The surface we are looking at belongs to TssJ, a lipoprotein of the type VI secretion system from Burkholderiales. It takes in a helical patch rich in phenylalanine, some neighbouring strands, and loops with both charged and hydrophobic side chains. A 66-residue minibinder covers it.

Here is the target: MSRLLPDLLKRLFVVGLAALLWGCSSTPKPTQVEIQLVGTADVNPDTRNRPSPVMVRVYELKTPAAFESADFFSLFDKDRETLAADLNTRDEFVLQPGQNLSLKRIAKPDTRFVAVLVAYRDLENARWRAVGGLNLGKKQVVRITAGPRAVDLSVARK

And here is the starting binder: QKFYNEKPLKYTFSEAKEKLLKFMKNMRKYFPSKKSRKIIKKLMKRAIKRGDLKQIKIFLIVFVNP

Predicted complex (target, then binder):
């Protein structure tokens, strides 16, 4: 009888410890992102002030530092190498004047940011990139507006 | 969705390269600043050197034949 009590306590301890490990594990809520991409009617004008199509890239990033510090050539030509381990997802669009696009997705668990690059004709005088922080485990809208020479990005919870 | 000009999607590499090289000689008409032209021209040259037909087609759609 005395050996049964110590063995039972050991078994209860092991079961309790295993239950704590399983009970402490929770599935994080998905980060649900609706990307709304808008090209204004006057986007990306040429020298005669005529609107033109523009290439847009949308990145999902772990951290924004490499994206924010790189020059346009490095990002356009070798974005995967330049962003390296920060890069979770890369999408490329050709955006027409006045065009709206919508895309829904679930971000990877470690995605913290959405970034945008716009290949403007007038790069020197353009705000060709923007970044926004995501709300982890929430439904949200990332609104990207490509204007004539500036891109804006905003994040709003649904 | 409508695209304005999809003709370059049908080009061979030789056709696409020829069109892009011709455009590169006359970029002042279409690009407002010298620094912007220099950067974009460098990217076009790299796409040609790599034989990257897909990227050359995108340049033709976006910059050359909007």

Nothing here is measured: the structures are models, and each outcome is a computed judgement of the interface. Every trial mutates the best binder so far, which we call the incumbent.

## Trial 1: Positions 4, 43 and 59

We begin with Y4→S, L43→A and F59→L. The binder's Y4 grazes target Q96, L43 in helix 2 rests against target F72, F73, F76 and D77, and F59 in helix 3 meets F76. The result is a large predicted loss. S4 has no lasting contact, while A43 and L59 reach only F76. Alanine probably leaves the aromatic patch underfilled, though we cannot separate the three mutations.

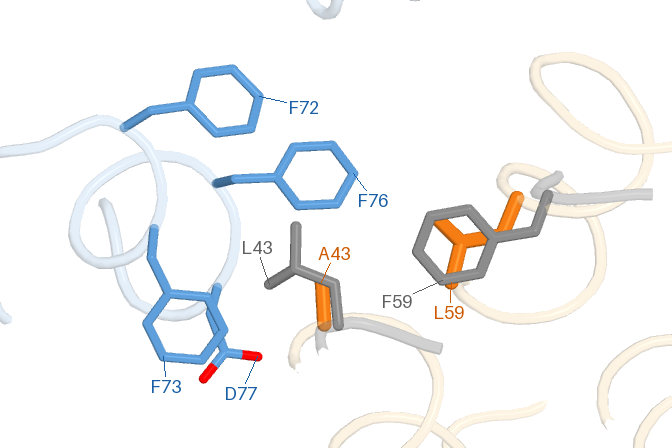
L43→A and F59→L beside target F72, F73, F76 and D77, with old side chains gray, new ones orange and target residues blue. In every panel, a dashed line is a polar contact in that particular model; the text follows the consensus of the predictions, so the two can differ.

## Trial 2: Positions 3 and 43

Now take F3→N and L43→I. The binder's F3 brushes target V94 and Q96, and L43 sits on the aromatic patch. This variant is predicted to bind far worse. N3 loses those light contacts; I43 keeps all three phenylalanines but misses target D77. Branching nearer the backbone may spoil the fit, although N3 could also be responsible.

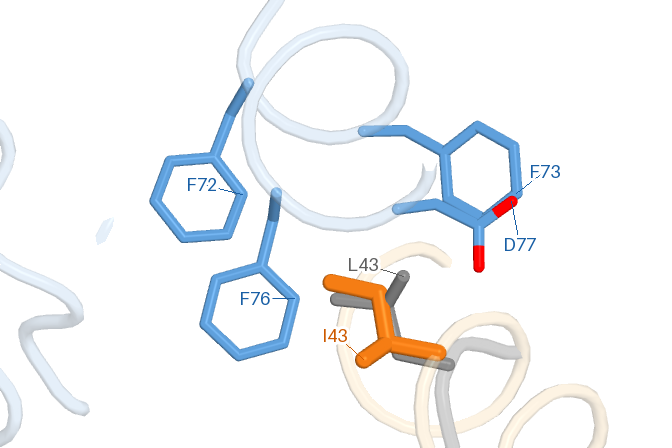
L43→I beside target F72, F73, F76 and D77.

## Trial 3: Position 33

S33→T changes a binder loop residue that touches and hydrogen-bonds to target E124. Predicted binding is about the same, so serine stays. Threonine keeps the hydrogen bond, which suggests that either small hydroxyl side chain serves.

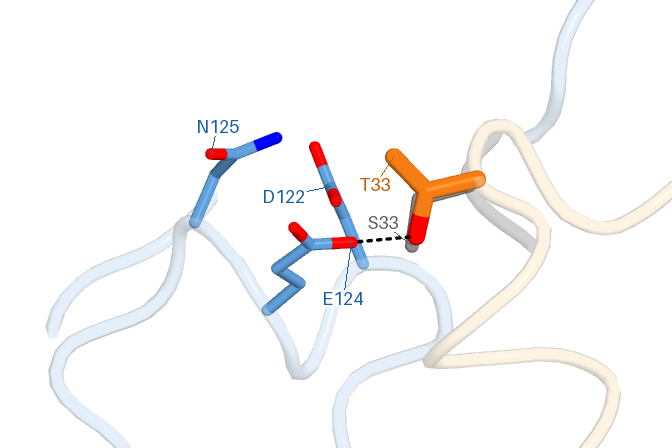
S33→T near target D122, E124 and N125.

## Trial 4: Position 31

In the same loop, F31→I replaces a ring lying against target R121. We get a predicted gain, and I31 enters the incumbent. Isoleucine still contacts R121, and its backbone now hydrogen-bonds to target T47. The smaller side chain may let the loop settle more comfortably.

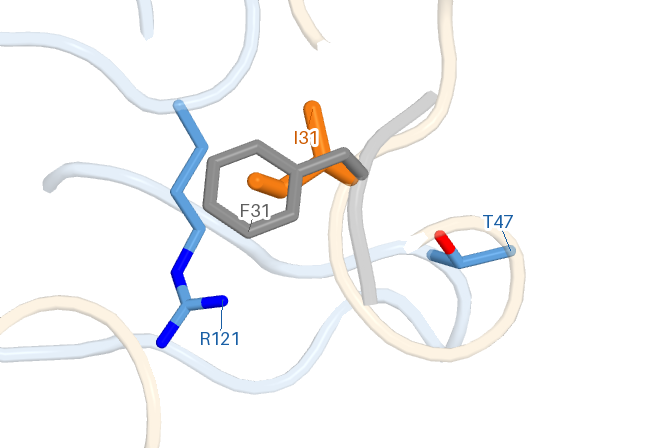
F31→I with target T47 and R121.

## Trial 5: Positions 31, 46 and 58

Next come I31→V, R46→K and I58→E. The binder's I31 contacts target T47 and R121, R46 leans on target F73 and forms a salt bridge with D77, and I58 touches target M55. The combination is predicted to bind worse. V31 only skims its partners, K46 keeps the salt bridge but loses F73, and E58, still on M55, brings negative charge near target E92. Any of these could contribute.

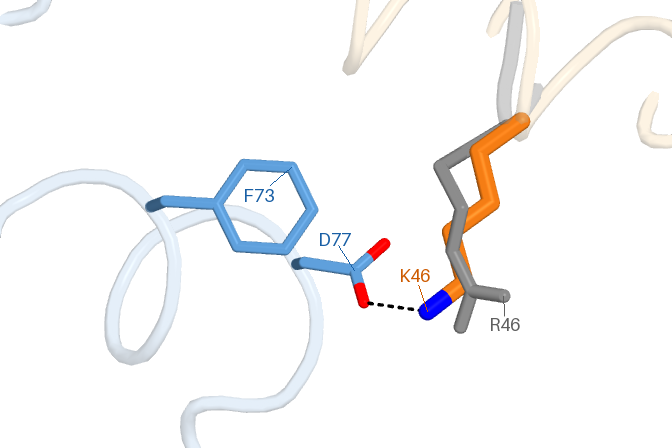
R46→K beside target F73 and D77.

## Trial 6: Positions 40 and 63

Consider I40→Y with F63→A. In helix 2, I40 touches target R121 and L123; in helix 3, F63 lies against R121 and bonds to it through the binder backbone. The pair is predicted to bind better, and both are carried forward. Y40 extends its contacts to target F72, A119 and Y120, hydrogen-bonding to the backbone of the latter two. A63 keeps just the backbone bond. Tyrosine's reach and hydroxyl offer a plausible explanation, but removing the ring at 63 may help too.

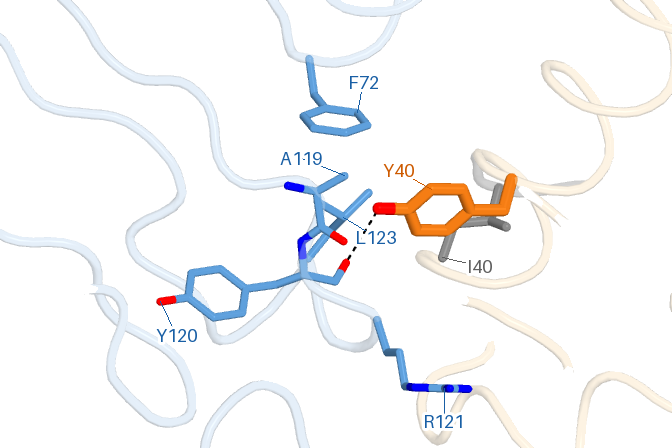
I40→Y among target F72, A119, Y120, R121 and L123.

## Trial 7: Position 1

Q1→K alters the binder's first residue, which has no persistent target contact. The prediction is essentially unchanged, and we keep Q1. Lysine only grazes target Q96, apparently too little to matter.

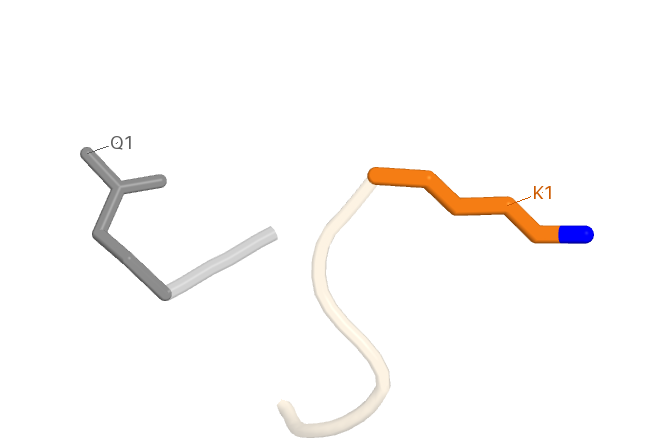
Q1→K, with the old binder laid onto the new pose and no target residue close enough to draw.

## Trial 8: Position 66

At the other end, P66→Q replaces a proline that brushes target D46 and R50. Predicted binding holds level, and the incumbent stands. Glutamine makes no lasting contact, so those light touches seem dispensable.

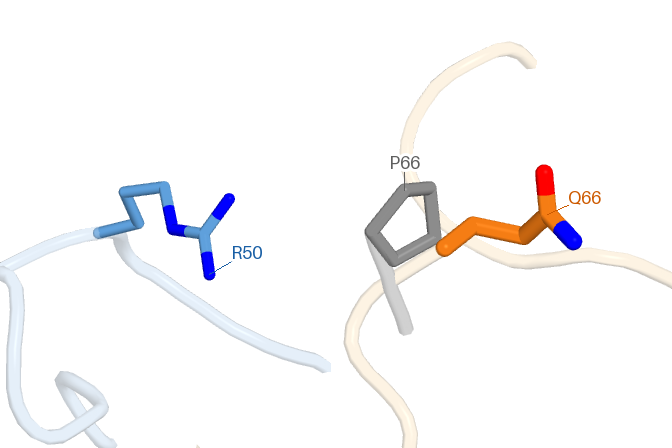
P66→Q near target R50.

## Trial 9: Position 43

L43→K, on its own, changes the leucine lying on target F72, F73, F76 and D77. A large predicted loss follows. Lysine gains a salt bridge with D77, but keeps only F76 among the rings and approaches the positively charged target R57. The new ion pair apparently cannot replace a close hydrophobic fit.

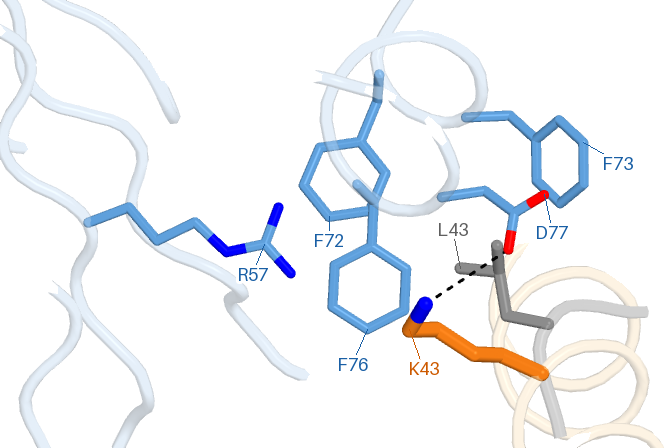
L43→K among target R57, F72, F73, F76 and D77.

## Trial 10: Positions 33 and 35

S33→H and K35→H change two binder residues that touch target E124, with S33 supplying a hydrogen bond. The variant is predicted to bind much worse. The binder adopts a different pose, where H33 has no stable contact and H35 meets target F73 and E124. Histidine may be too bulky to do the job of serine or threonine, though H35 could also drive the shift.

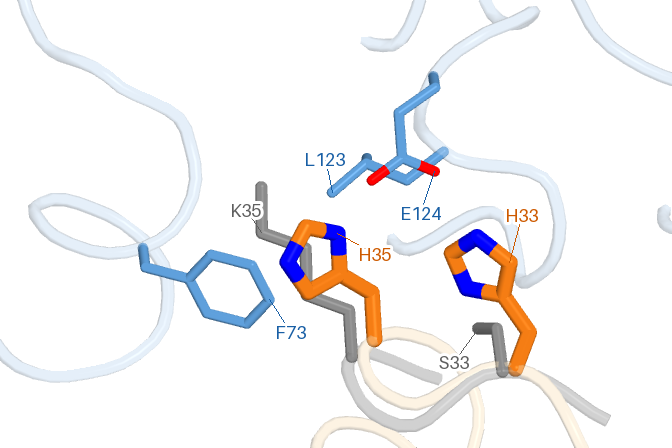
K35→H and S33→H near target F73, L123 and E124, with the old binder laid onto the new pose.

## Trial 11: Positions 1, 36 and 40

Here we have Q1→N, S36→E and Y40→F. The binder's Q1 is free of regular contacts, S36 hydrogen-bonds to the target backbone at L123 and E124, and Y40 does so at A119 and Y120. The predicted loss is large. No reliable pose emerges, so we cannot read new contacts. Removing both hydroxyls, and adding an acid near target D122 and E124, could plausibly undo the hold on this loop.

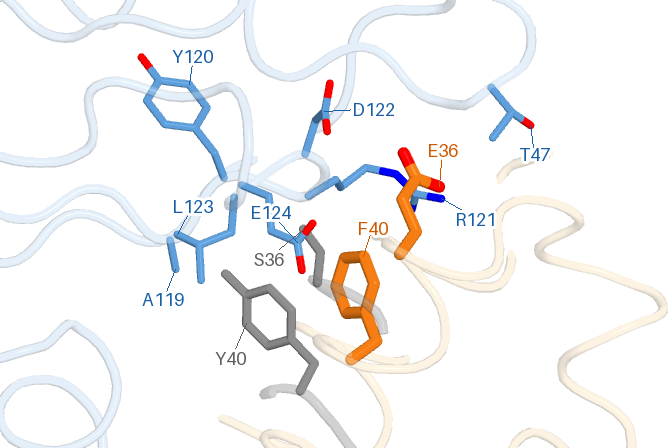
Y40→F and S36→E by the target loop from A119 to E124.

## Trial 12: Positions 36, 42 and 50

S36→K, K42→E and R50→Y all fall in helix 2. S36 bonds to the target backbone, K42 rests on target F73, and the binder's R50 pairs with target D77. This design is predicted to bind far worse, and its placement is uncertain. Lysine, like glutamate, may be too long for position 36, but the other two mutations also remove positive charge near D77.

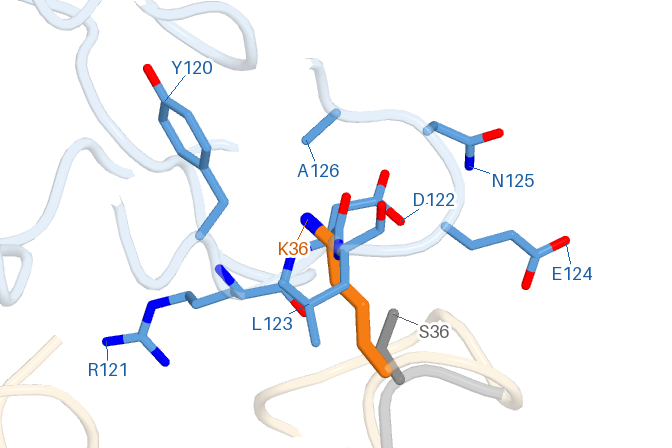
S36→K near target D122, L123 and E124, with the variant laid onto the earlier design's pose.

## Trial 13: Position 29

K29→R changes a helix 1 residue now in only light contact with target T47. We see no real predicted change, and lysine remains. Arginine comes near the like-charged target R48, seemingly at little cost.

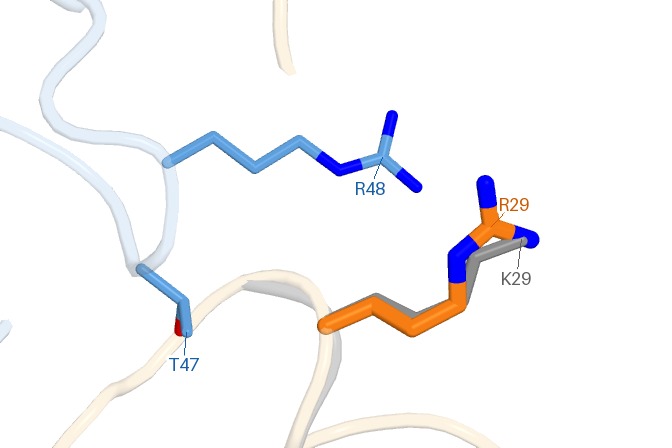
K29→R near target T47 and R48.

## Trial 14: Positions 30, 35 and 40

Now look at Y30→L, K35→E and Y40→R. The binder's Y30 bonds through its backbone to target R121, K35 touches target E124, and Y40 spans target F72 and the loop around R121. Together they bring a large predicted loss. The binder has no dependable pose. Repulsion is a reasonable guess, since the mutations would put an acid by E124 and an arginine by R121.

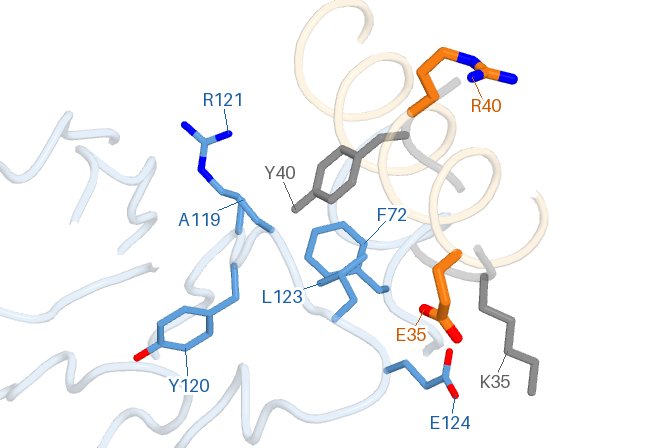
Y40→R and K35→E near target F72, R121, L123 and E124, with the variant laid onto the earlier design's pose.

## Trial 15: Position 43

L43→F puts a ring in place of the leucine on target F72, F73, F76 and D77. It is predicted to bind much worse. F43 still touches all three phenylalanines, but both it and the binder's R46 stop packing against D77. Given the alanine, isoleucine and lysine variants, this site seems to need leucine's shape as well as its hydrophobicity.

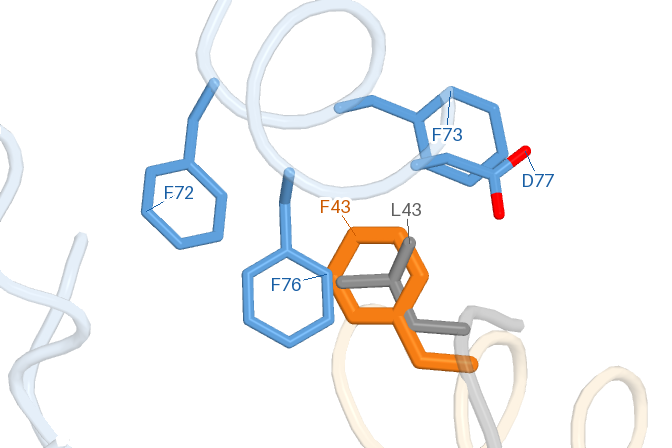
L43→F beside target F72, F73, F76 and D77.

## Trial 16: Positions 5, 20 and 55

Take N5→I, L20→G and Q55→N. Neither N5, just after the binder's strand, nor L20 in helix 1 has a regular target contact, while Q55 lies against target F76. The outcome is a predicted gain, and all three join the incumbent. I5 rests on target V94, G20 makes no lasting contact, and N55 only grazes F76. The binder's K2 gains a backbone hydrogen bond with target E92, and F3 settles against E92 and V94. Better strand pairing may explain the gain, but no single mutation can claim it.

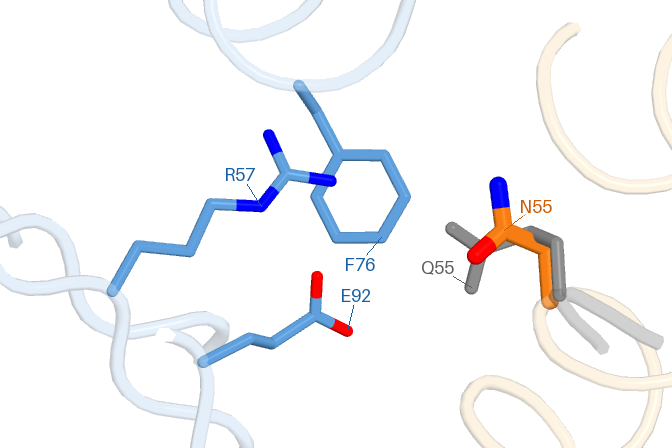
Q55→N near target R57, F76 and E92.

## What the predictions favor

The overall best carries N5→I, L20→G, F31→I, I40→Y, Q55→N and F63→A. Its modelled interface is confident, and it is predicted to bind far better than the start.

Here is its sequence: QKFYIEKPLKYTFSEAKEKGLKFMKNMRKYIPSKKSRKIYKKLMKRAIKRGDLKNIKIFLIVAVNP

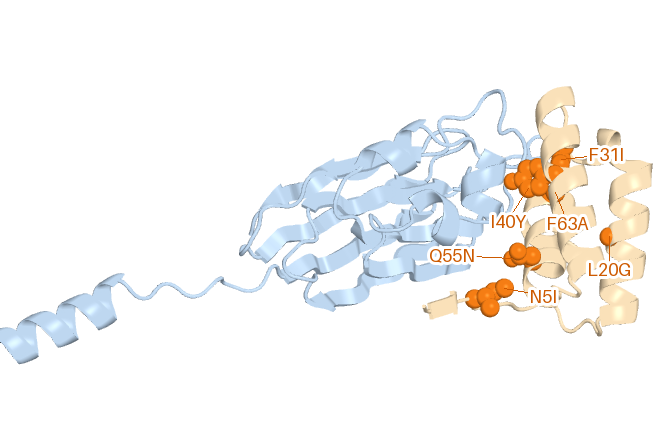
The whole final complex, with the target pale blue, the binder pale orange and side chains that differ from the start as orange spheres.

On target F72, F73 and F76, the predictions favor leucine at binder position 43, the clearest preference we have seen. Nearby, the binder's R46 and R50 supply positive charge to target D77.

Along the target loop from Y120 to E124, they favor isoleucine at binder position 31 and a small hydroxyl side chain at 33. With less certainty, because the mutations came in groups, they favor serine at 36 and tyrosine at 40, both bonding to the target backbone, and alanine at 63. At target E92 and V94, the best model pairs a binder strand and adds hydrophobic contacts from F3 and I5.

The predictions argue against replacing L43, even with another hydrophobic residue. More tentatively, avoid bulk at binder positions 33 and 36, and like charges facing target E92, R121 or E124.